# Reshaping a helical minibinder against a CENP-V/GFA domain

The target is a CENP-V/GFA domain-containing protein from Microthyrium microscopicum, possibly a single domain of it: MTEPKQVTKFPPPQQGERVTYTGSCHCNAVVYQITHCKLEENEVVTCNCSICTRNGYLFIYAPPEDFEFVTGSDNILTKYKFHKMNSAHYFCPRCGTSIFAVSEAAEFFPGYRGVNVRTLHDVDISKLNLVHLDGKSF

The starting design is a 94-residue minibinder: SEALRAKLRRIQRRLRIAHEERVKFREHLREKQQEYEELRQRGGSGEDQQRMQMVQAIIRFIQLQINMKTEHIPQIQQEEARTAQQIAAAEAAQ

Backbone model:
């Protein structure tokens, strides 16, 4: 057996054809579009920290130009941040769907969203290339 | 078509935001370079040395972001040009 592939560059570099994906919370109070290179041909991040484990996050990362709300905005999502974490996690208060996390260490990652791939429409999770981030050691 | 024109407006929004973000990163870079110089000239408490190391890491990261924007912007411009060509072709076929 080989070890799970580990993240070596952050955010993972993107290559190939760029595709626009639509995603939403379950109740559609929030609908968004994200432009990213085709997911099946690129790395998707899984993290072992406790909030990522509980929510089952699979992450891709988008700079501000590549993410756009179609319905809703940051203002209608609930922000959750806890002791000494460098990121804020956003979820729909109506249906509970976790949409993205944003770095609150503004000096390092201003404006990037880690978007929960599980909220994307028409994505087959079983075909994704997962790379592991050791968030427990953080 | 109206669908293609909506797509073009979204691409143009992406391009405007990418330019604005690159300007912000360039401003942040200058601020962090200045902070590093002030710390270096002041000389060193242990706290100053730890902050210098952090600021140096931040500078490297900001430089990577500027480079990524500089590569990304032409790709968005290419998407814009392709979408404009699709609009022209669709209108010529009417």
């Amino acid at each position: 057996m080989t070890e799970p592939k580990q993240v070596t560059k952050f955010p993972p570099p993107q290559q190939g054809e760029r595709v626009t994906y639509t995603g939403s919370c379950h109740c559609n109070a929030v609908v968004y579009q994200i432009t990213h290179c085709k997911l099946e041909e690129n790395e998707v991040v899984t993290c072992n920290c406790s909030i990522c484990t509980r929510n089952g996050y699979l992450f891709i990362y988008a700079p501000p130009e590549d993410f756009e709300f179609v319905t809703g905005s940051d203002n209608i999502l609930t922000k959750y941040k806890f002791h000494k974490m460098n990121s804020a996690h956003y979820f729909c208060p109506r249906c509970g769907t976790s949409i993205f996390a944003v770095s609150e260490a503004a000096e390092f990652f201003p404006g990037y969203r880690g978007v929960n791939v599980r909220t994307l429409h028409d994505v087959d999770i079983s075909k994704l290339n997962l790379v592991h981030l050791d968030g427990k050691s953080f | 078509s109206e669908a293609l024109r909506a797509k073009l407006r979204r691409i143009q929004r992406r391009l405007r935001i990418a330019h604005e973000e690159r300007v912000k990163f360039r401003e942040h870079l200058r601020e962090k370079q200045q902070e590093y110089e002030e710390l270096r000239q002041r000389g060193g408490s242990g706290e100053d040395q730890q902050r210098m190391q952090m600021v140096q890491a931040i500078i490297r990261f900001i430089q990577l972001q500027i480079n990524m924007k500089t590569e990304h912007i032409p790709q968005i411009q290419q998407e814009e040009a392709r979408t404009a060509q699709q609009i022209a072709a669709a209108e010529a076929a009417q």

The site on the target comprises a short helical stretch (P64, E65, D66), neighbouring strand residues (R18, T20, Q33, T35, F67, E68) and loop residues (P11, P63, A106 to P110, Y112). The binder addresses it with two helices. All structures and binding effects described here are inferred by computation, not observed.

Mutations always refer to the binder. Each mutant is built on the baseline, the best design so far, and compared with it.

## Helix 1 along the target's helical stretch

The first mutation, E21R, replaces a glutamate that rests against target P64. With E21R, the predicted association deteriorates. The mutant has no reliable pose, so its contacts cannot be read; arginine may be too long or unsuitably charged here.

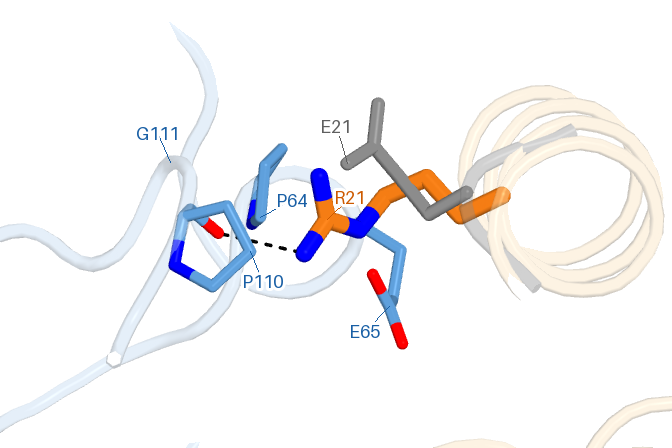
E21R near target P64, E65 and P110, with the old side chain gray, the new one orange and target residues blue, as in all close-ups. Only one of the repeated predictions is pictured each time, with dashes for its possible hydrogen bonds; the description keeps to bonds found in a majority of the models.

R10L changes an arginine that only grazes target Q33 and E68. For binding, it is predicted to be detrimental. Leucine grazes the same residues, and binder H72 gains contact with target R18. Losing a positive charge near the acidic E68 may be the cost.

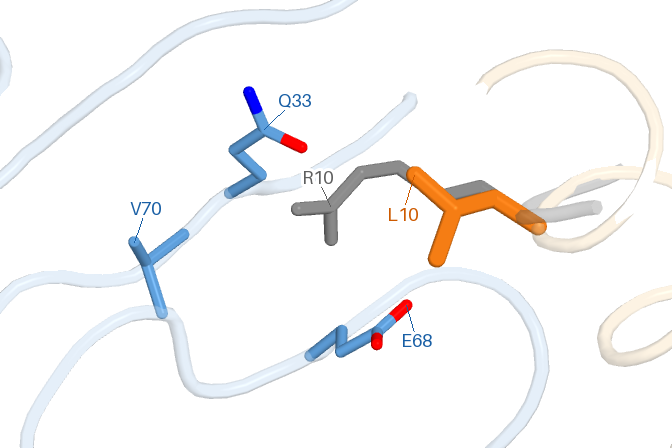
R10L beside target Q33, E68 and V70.

I17D alters an isoleucine lying against target P64 and E65. The binder bearing it is expected to engage the target far less tightly, and no dependable placement emerges. Aspartate probably both removes nonpolar packing and brings a negative charge up to E65.

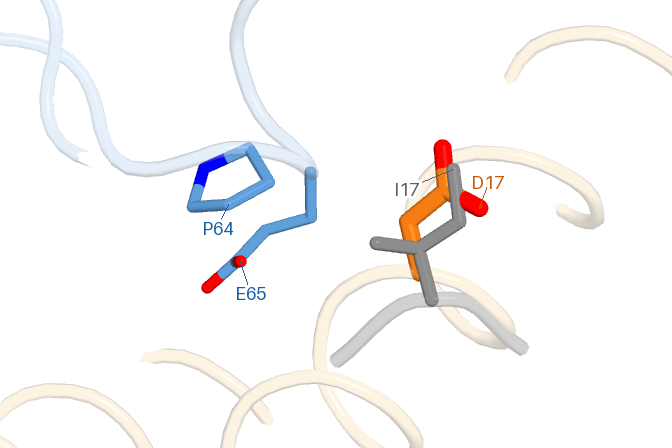
I17D overlaid on the baseline's pose, with target P64 and E65.

## Contacts spanning both helices

I17V/F61Y revisits that isoleucine and changes a helix 2 phenylalanine that meets target F108 and F109. Where both are made, predicted affinity climbs, and this mutant becomes the baseline. Valine preserves the isoleucine's contacts. Tyrosine keeps both aromatic partners, reaches target P110 and hydrogen-bonds to the backbone of F109. Those additions could explain the gain, but neither mutation is tested alone.

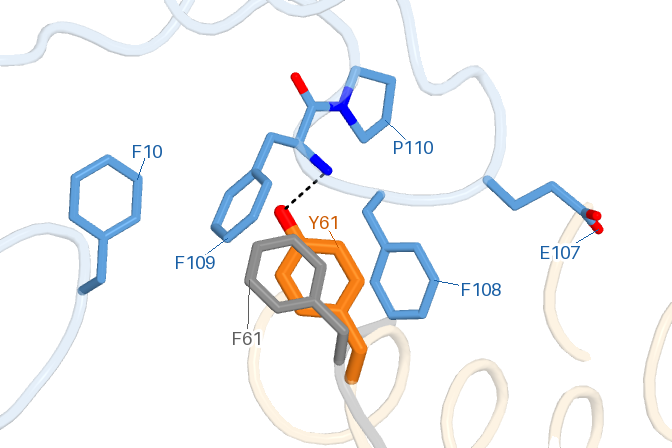
F61Y among target F10, E107, F108, F109 and P110.

A18L/K69F changes two residues that touch target E65, the lysine also forming a salt bridge with it. This mutant likely binds far more loosely than the baseline, according to the prediction. Its position on the target is uncertain. Crowding by leucine, loss of the charge pair, or both could be responsible.

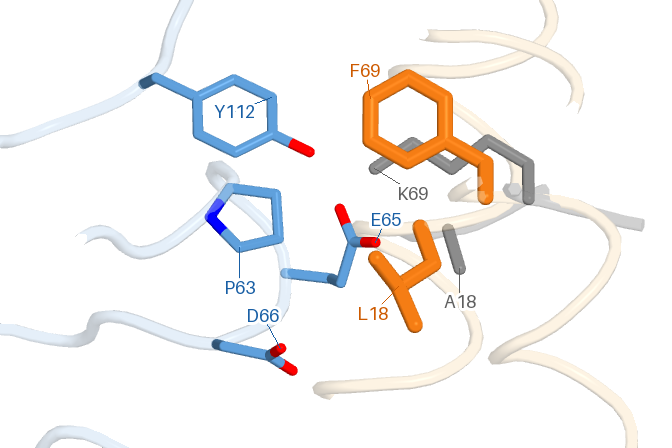
A18L/K69F overlaid on the baseline's pose, with target P63, E65, D66 and Y112.

## The rim of the interface

Q75E replaces a glutamine that hydrogen-bonds to target R18. With Q75E, the modelled association seems to hold, and the baseline stays. The hydrogen bond becomes a salt bridge, but a charged group is costlier to strip of water, which may cancel the added attraction.

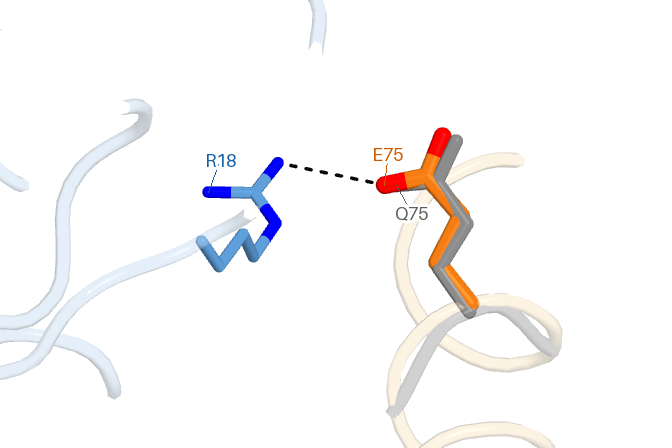
Q75E facing target R18.

H28L alters a histidine with no persistent target contact. Its computed effect on binding is neutral, and it is not kept. Leucine makes no steady contact either. Elsewhere, binder Y61 gains target A106, and binder L64 and M68 gain target F109. Binder K32 and R51 lose their salt bridges to target E107, and binder M54 leaves target F108. These shifts may offset one another.

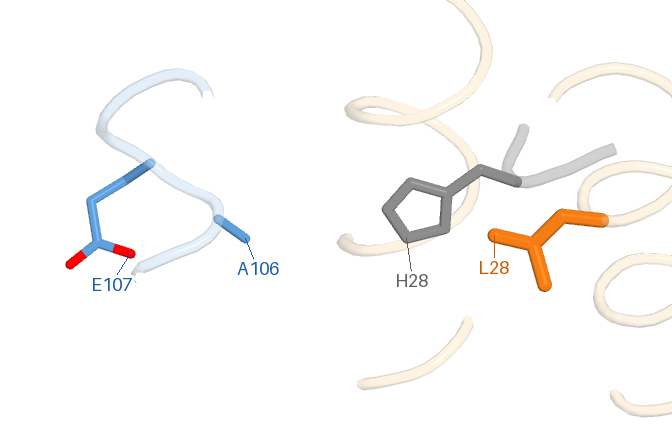
H28L near target A106 and E107.

## The target's acidic residues and their surroundings

K32T/K69I replaces two lysines, which form salt bridges with target E107 and E65 respectively. The binder bearing both is predicted to engage the target far less tightly, with no well-defined pose. Since the K32 bridge vanished in the H28L mutant at no net cost, suspicion falls on K69, although its role is not isolated.

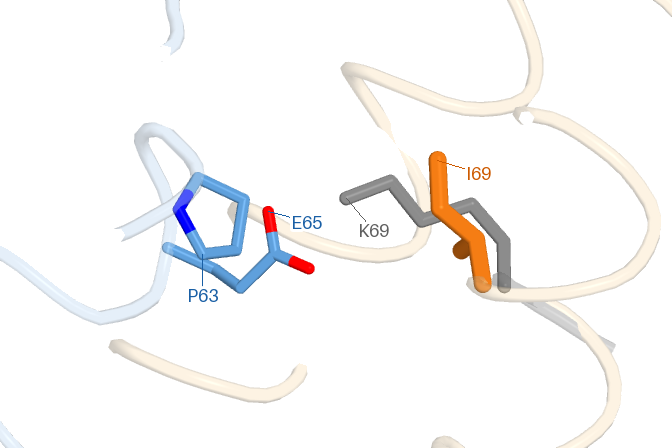
K69I overlaid on the baseline's pose, with target P63 and E65.

I11T changes a helix 1 isoleucine that has no steady partner on the target. Where it is made, computed affinity climbs, and the mutation joins the baseline. Threonine has no steady partner either, so the contacts do not explain the improvement.

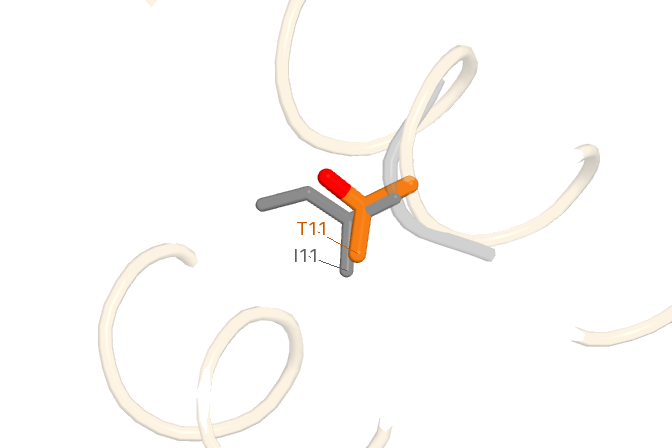
I11T, with no target residue close enough to be drawn.

R13N/H72R alters two well-connected residues. Binder R13 hydrogen-bonds to the backbone of target E65 and F67, and lies against target E68 in a salt bridge. Binder H72 touches target R18 and E65 and hydrogen-bonds to D66.

The mutant is predicted to be a looser binder than the baseline. Asparagine merely brushes E68, and binder R10 loses a hydrogen bond to target T20. The new R72 forms salt bridges with E65 and D66 but sits close to the positive target R18. That repulsion or the loss of R13's network may outweigh the new charge pairs.

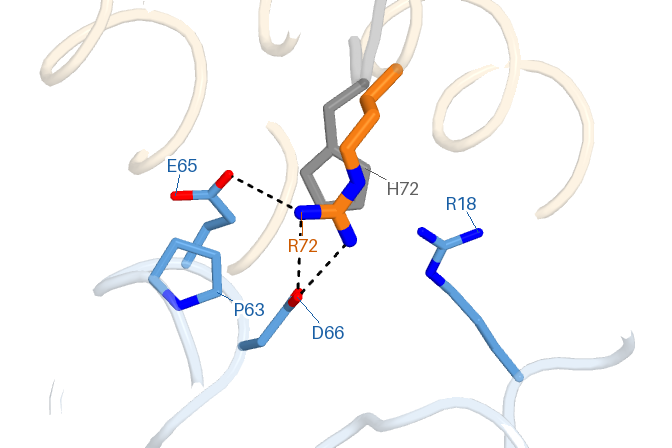
H72R among target R18, P63, E65 and D66.

## Around the target's aromatic loop

R51K replaces an arginine that forms a salt bridge with target E107. With R51K, the predicted association holds, leaving the baseline unchanged. Lysine makes no lasting target contact, which suggests that this bridge contributes little.

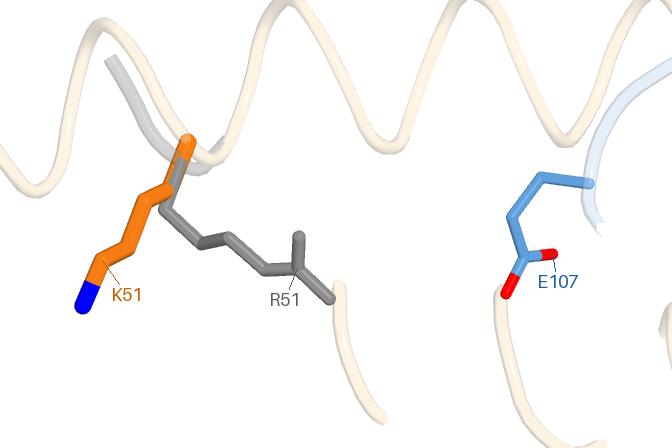
R51K near target E107.

F25Q changes a phenylalanine that touched target P110 in the starting design but has no steady contact in the baseline. For binding, it is predicted to be beneficial, and it is carried forward.

Glutamine also stays clear of the target, but other contacts shift. Binder Q65 and M68 settle against target F109, and M68 also reaches target P11. Binder R10 loses its hydrogen bond to target T20, binder K32 its bridge to target E107, and binder I58 its contact with target F108. The benefit may be indirect, through a better seating of helix 2.

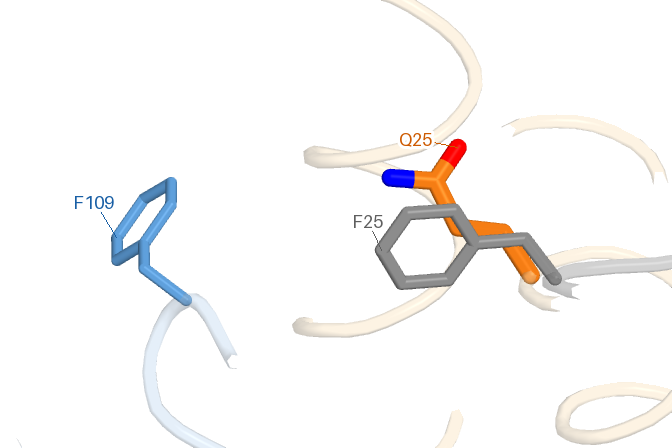
F25Q near target F109.

L64I/H72F alters a leucine that grazes target F109 and a histidine that touches target E65 and hydrogen-bonds to D66. The binder bearing both is expected to engage the target less tightly.

Isoleucine has no steady contact, and phenylalanine lies against target R18 in place of the acidic pair. Binder M68 loses target P11 and F109, and binder R14 loses target E65. Binder K32 and R51 regain their bridges to target E107, though binder E35 brings a like charge near it. The lost hydrogen bond and packing plausibly outweigh those bridges, but the two mutations cannot be separated.

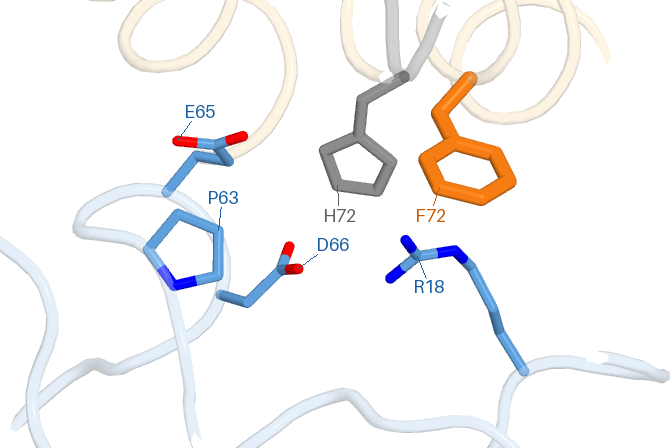
H72F among target R18, P63, E65 and D66.

E27Q/Y61L changes a glutamate without steady target contact and the tyrosine introduced earlier, which now only skims target E107. Where both are made, modelled affinity climbs, and the pair enters the baseline. Glutamine remains out of contact, while leucine nestles against target E107 and F108. Leucine may fit the loop better in this setting, though removing a negative charge could also help near an acidic site.

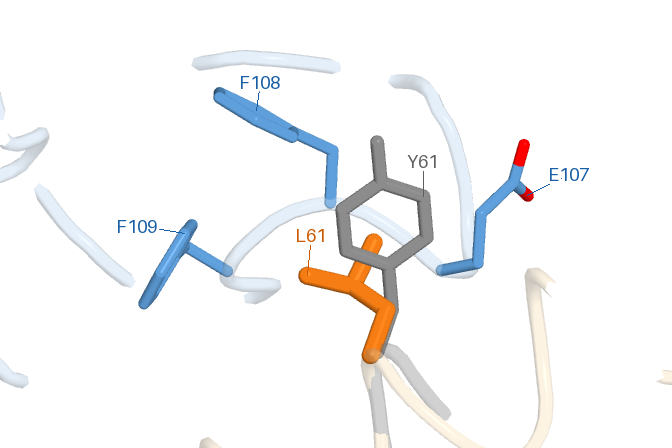
Y61L beside target E107, F108 and F109.

## Helix 1 between the strands and the helical stretch

R14L replaces an arginine that touches target T35 and E65 and forms a salt bridge with D66, while lying near the like charge of target R18. The mutant is predicted to bind far more loosely than the baseline, and no trustworthy pose is found. Pairing with D66 appears to matter much more than any repulsion from R18.

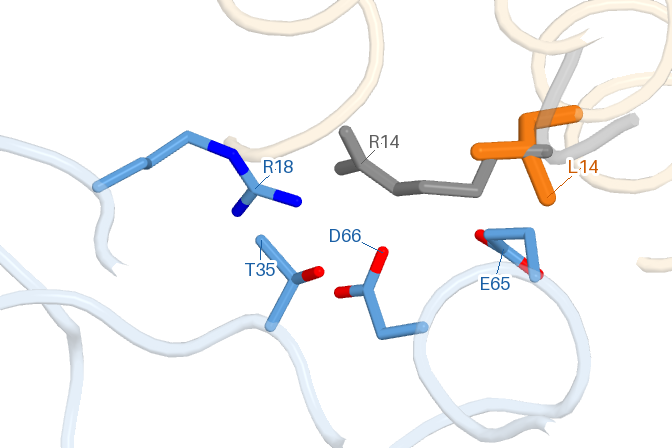
R14L among target R18, T35, E65 and D66.

R10Q/A18T changes an arginine now resting on target T20 and the alanine against target E65. With both, the predicted association deteriorates. Glutamine hydrogen-bonds to target T20 and T35, and threonine keeps the E65 contact. The new bonds evidently bring no net gain; the lost positive charge or threonine's branched bulk may be responsible.

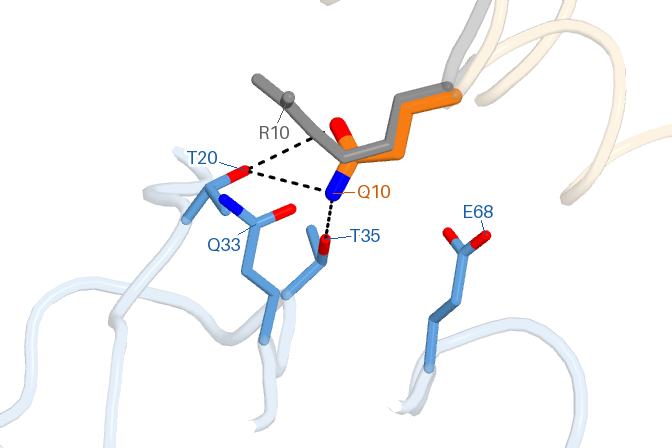
R10Q near target T20, Q33, T35 and E68.

A18Q changes that same alanine alone. For binding, it is predicted to be strongly detrimental, and the mutant cannot be placed with confidence. Leucine, threonine and glutamine differ in polarity, but all are larger than alanine and all appear in mutants predicted to bind more weakly. Limited room against target E65 is the simplest explanation.

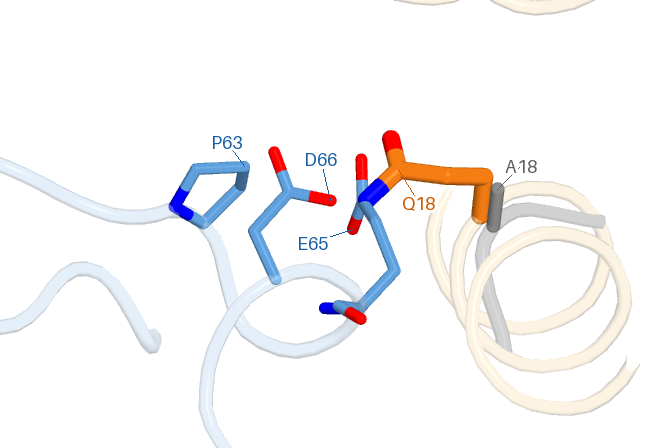
A18Q overlaid on the baseline's pose, with target P63, E65 and D66.

E21N returns to the glutamate beside target P64. The binder bearing it is expected to engage the target about as tightly as the baseline, which is retained. Asparagine keeps the P64 contact. A negative charge therefore seems unnecessary here, and arginine's earlier penalty probably reflects its length or positive charge.

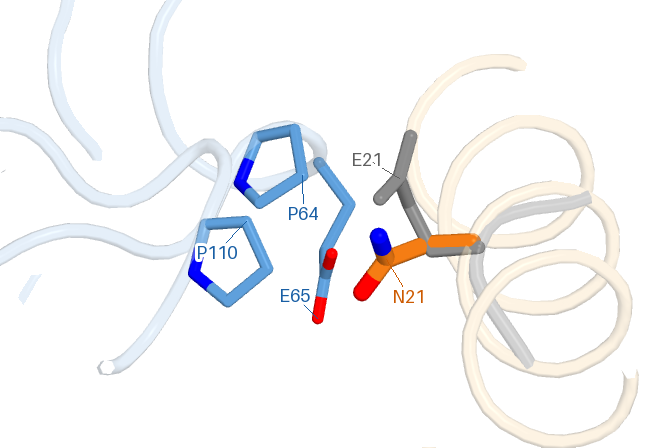
E21N beside target P64, E65 and P110.

## What the target asks of a binder

The best design carries I11T/I17V/F25Q/E27Q/F61L. It is predicted to bind far better than the start, with a confidently modelled interface.

Its sequence is: SEALRAKLRRTQRRLRVAHEERVKQRQHLREKQQEYEELRQRGGSGEDQQRMQMVQAIIRLIQLQINMKTEHIPQIQQEEARTAQQIAAAEAAQ

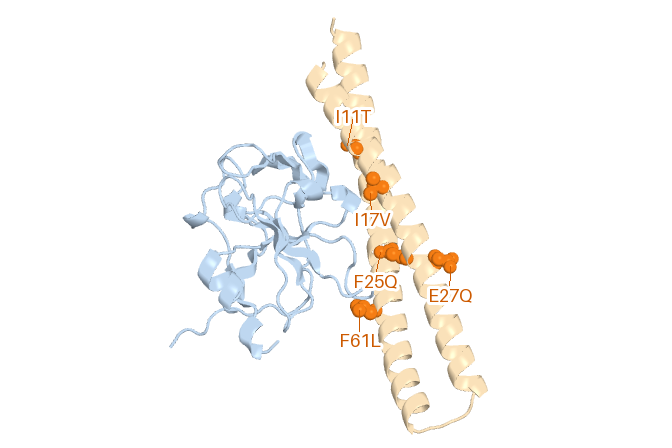
The final complex, with the target pale blue, the binder pale orange and side chains that differ from the start shown as orange spheres.

The predictions favor a binder that surrounds the target's acidic stretch with positive charges and hydrogen-bond donors. Binder R14 pairs with target D66, R13 with target E68 and the nearby backbone, and K69 with target E65, while binder H72 hydrogen-bonds to target D66. The evidence is most direct for R14, since the others change only in double mutants. Arginine is also preferred at binder position 10.

Against target P64 and E65, the predictions favor a compact nonpolar residue at binder position 17 and alanine at 18. Position 21 accepts glutamate or asparagine. At the target's E107 to F109 loop, they favor largely nonpolar packing from binder I58, L61 and M68, with Q65 bonding to the target backbone. Away from direct contact, they favor the polar T11 and Q25 over the original hydrophobic residues.

The changes to avoid are aspartate at binder position 17, added bulk at 18, arginine at 21 and removal of the positive charges facing target E65 and D66. Salt bridges to target E107, or an extra one to target R18, appear to offer little.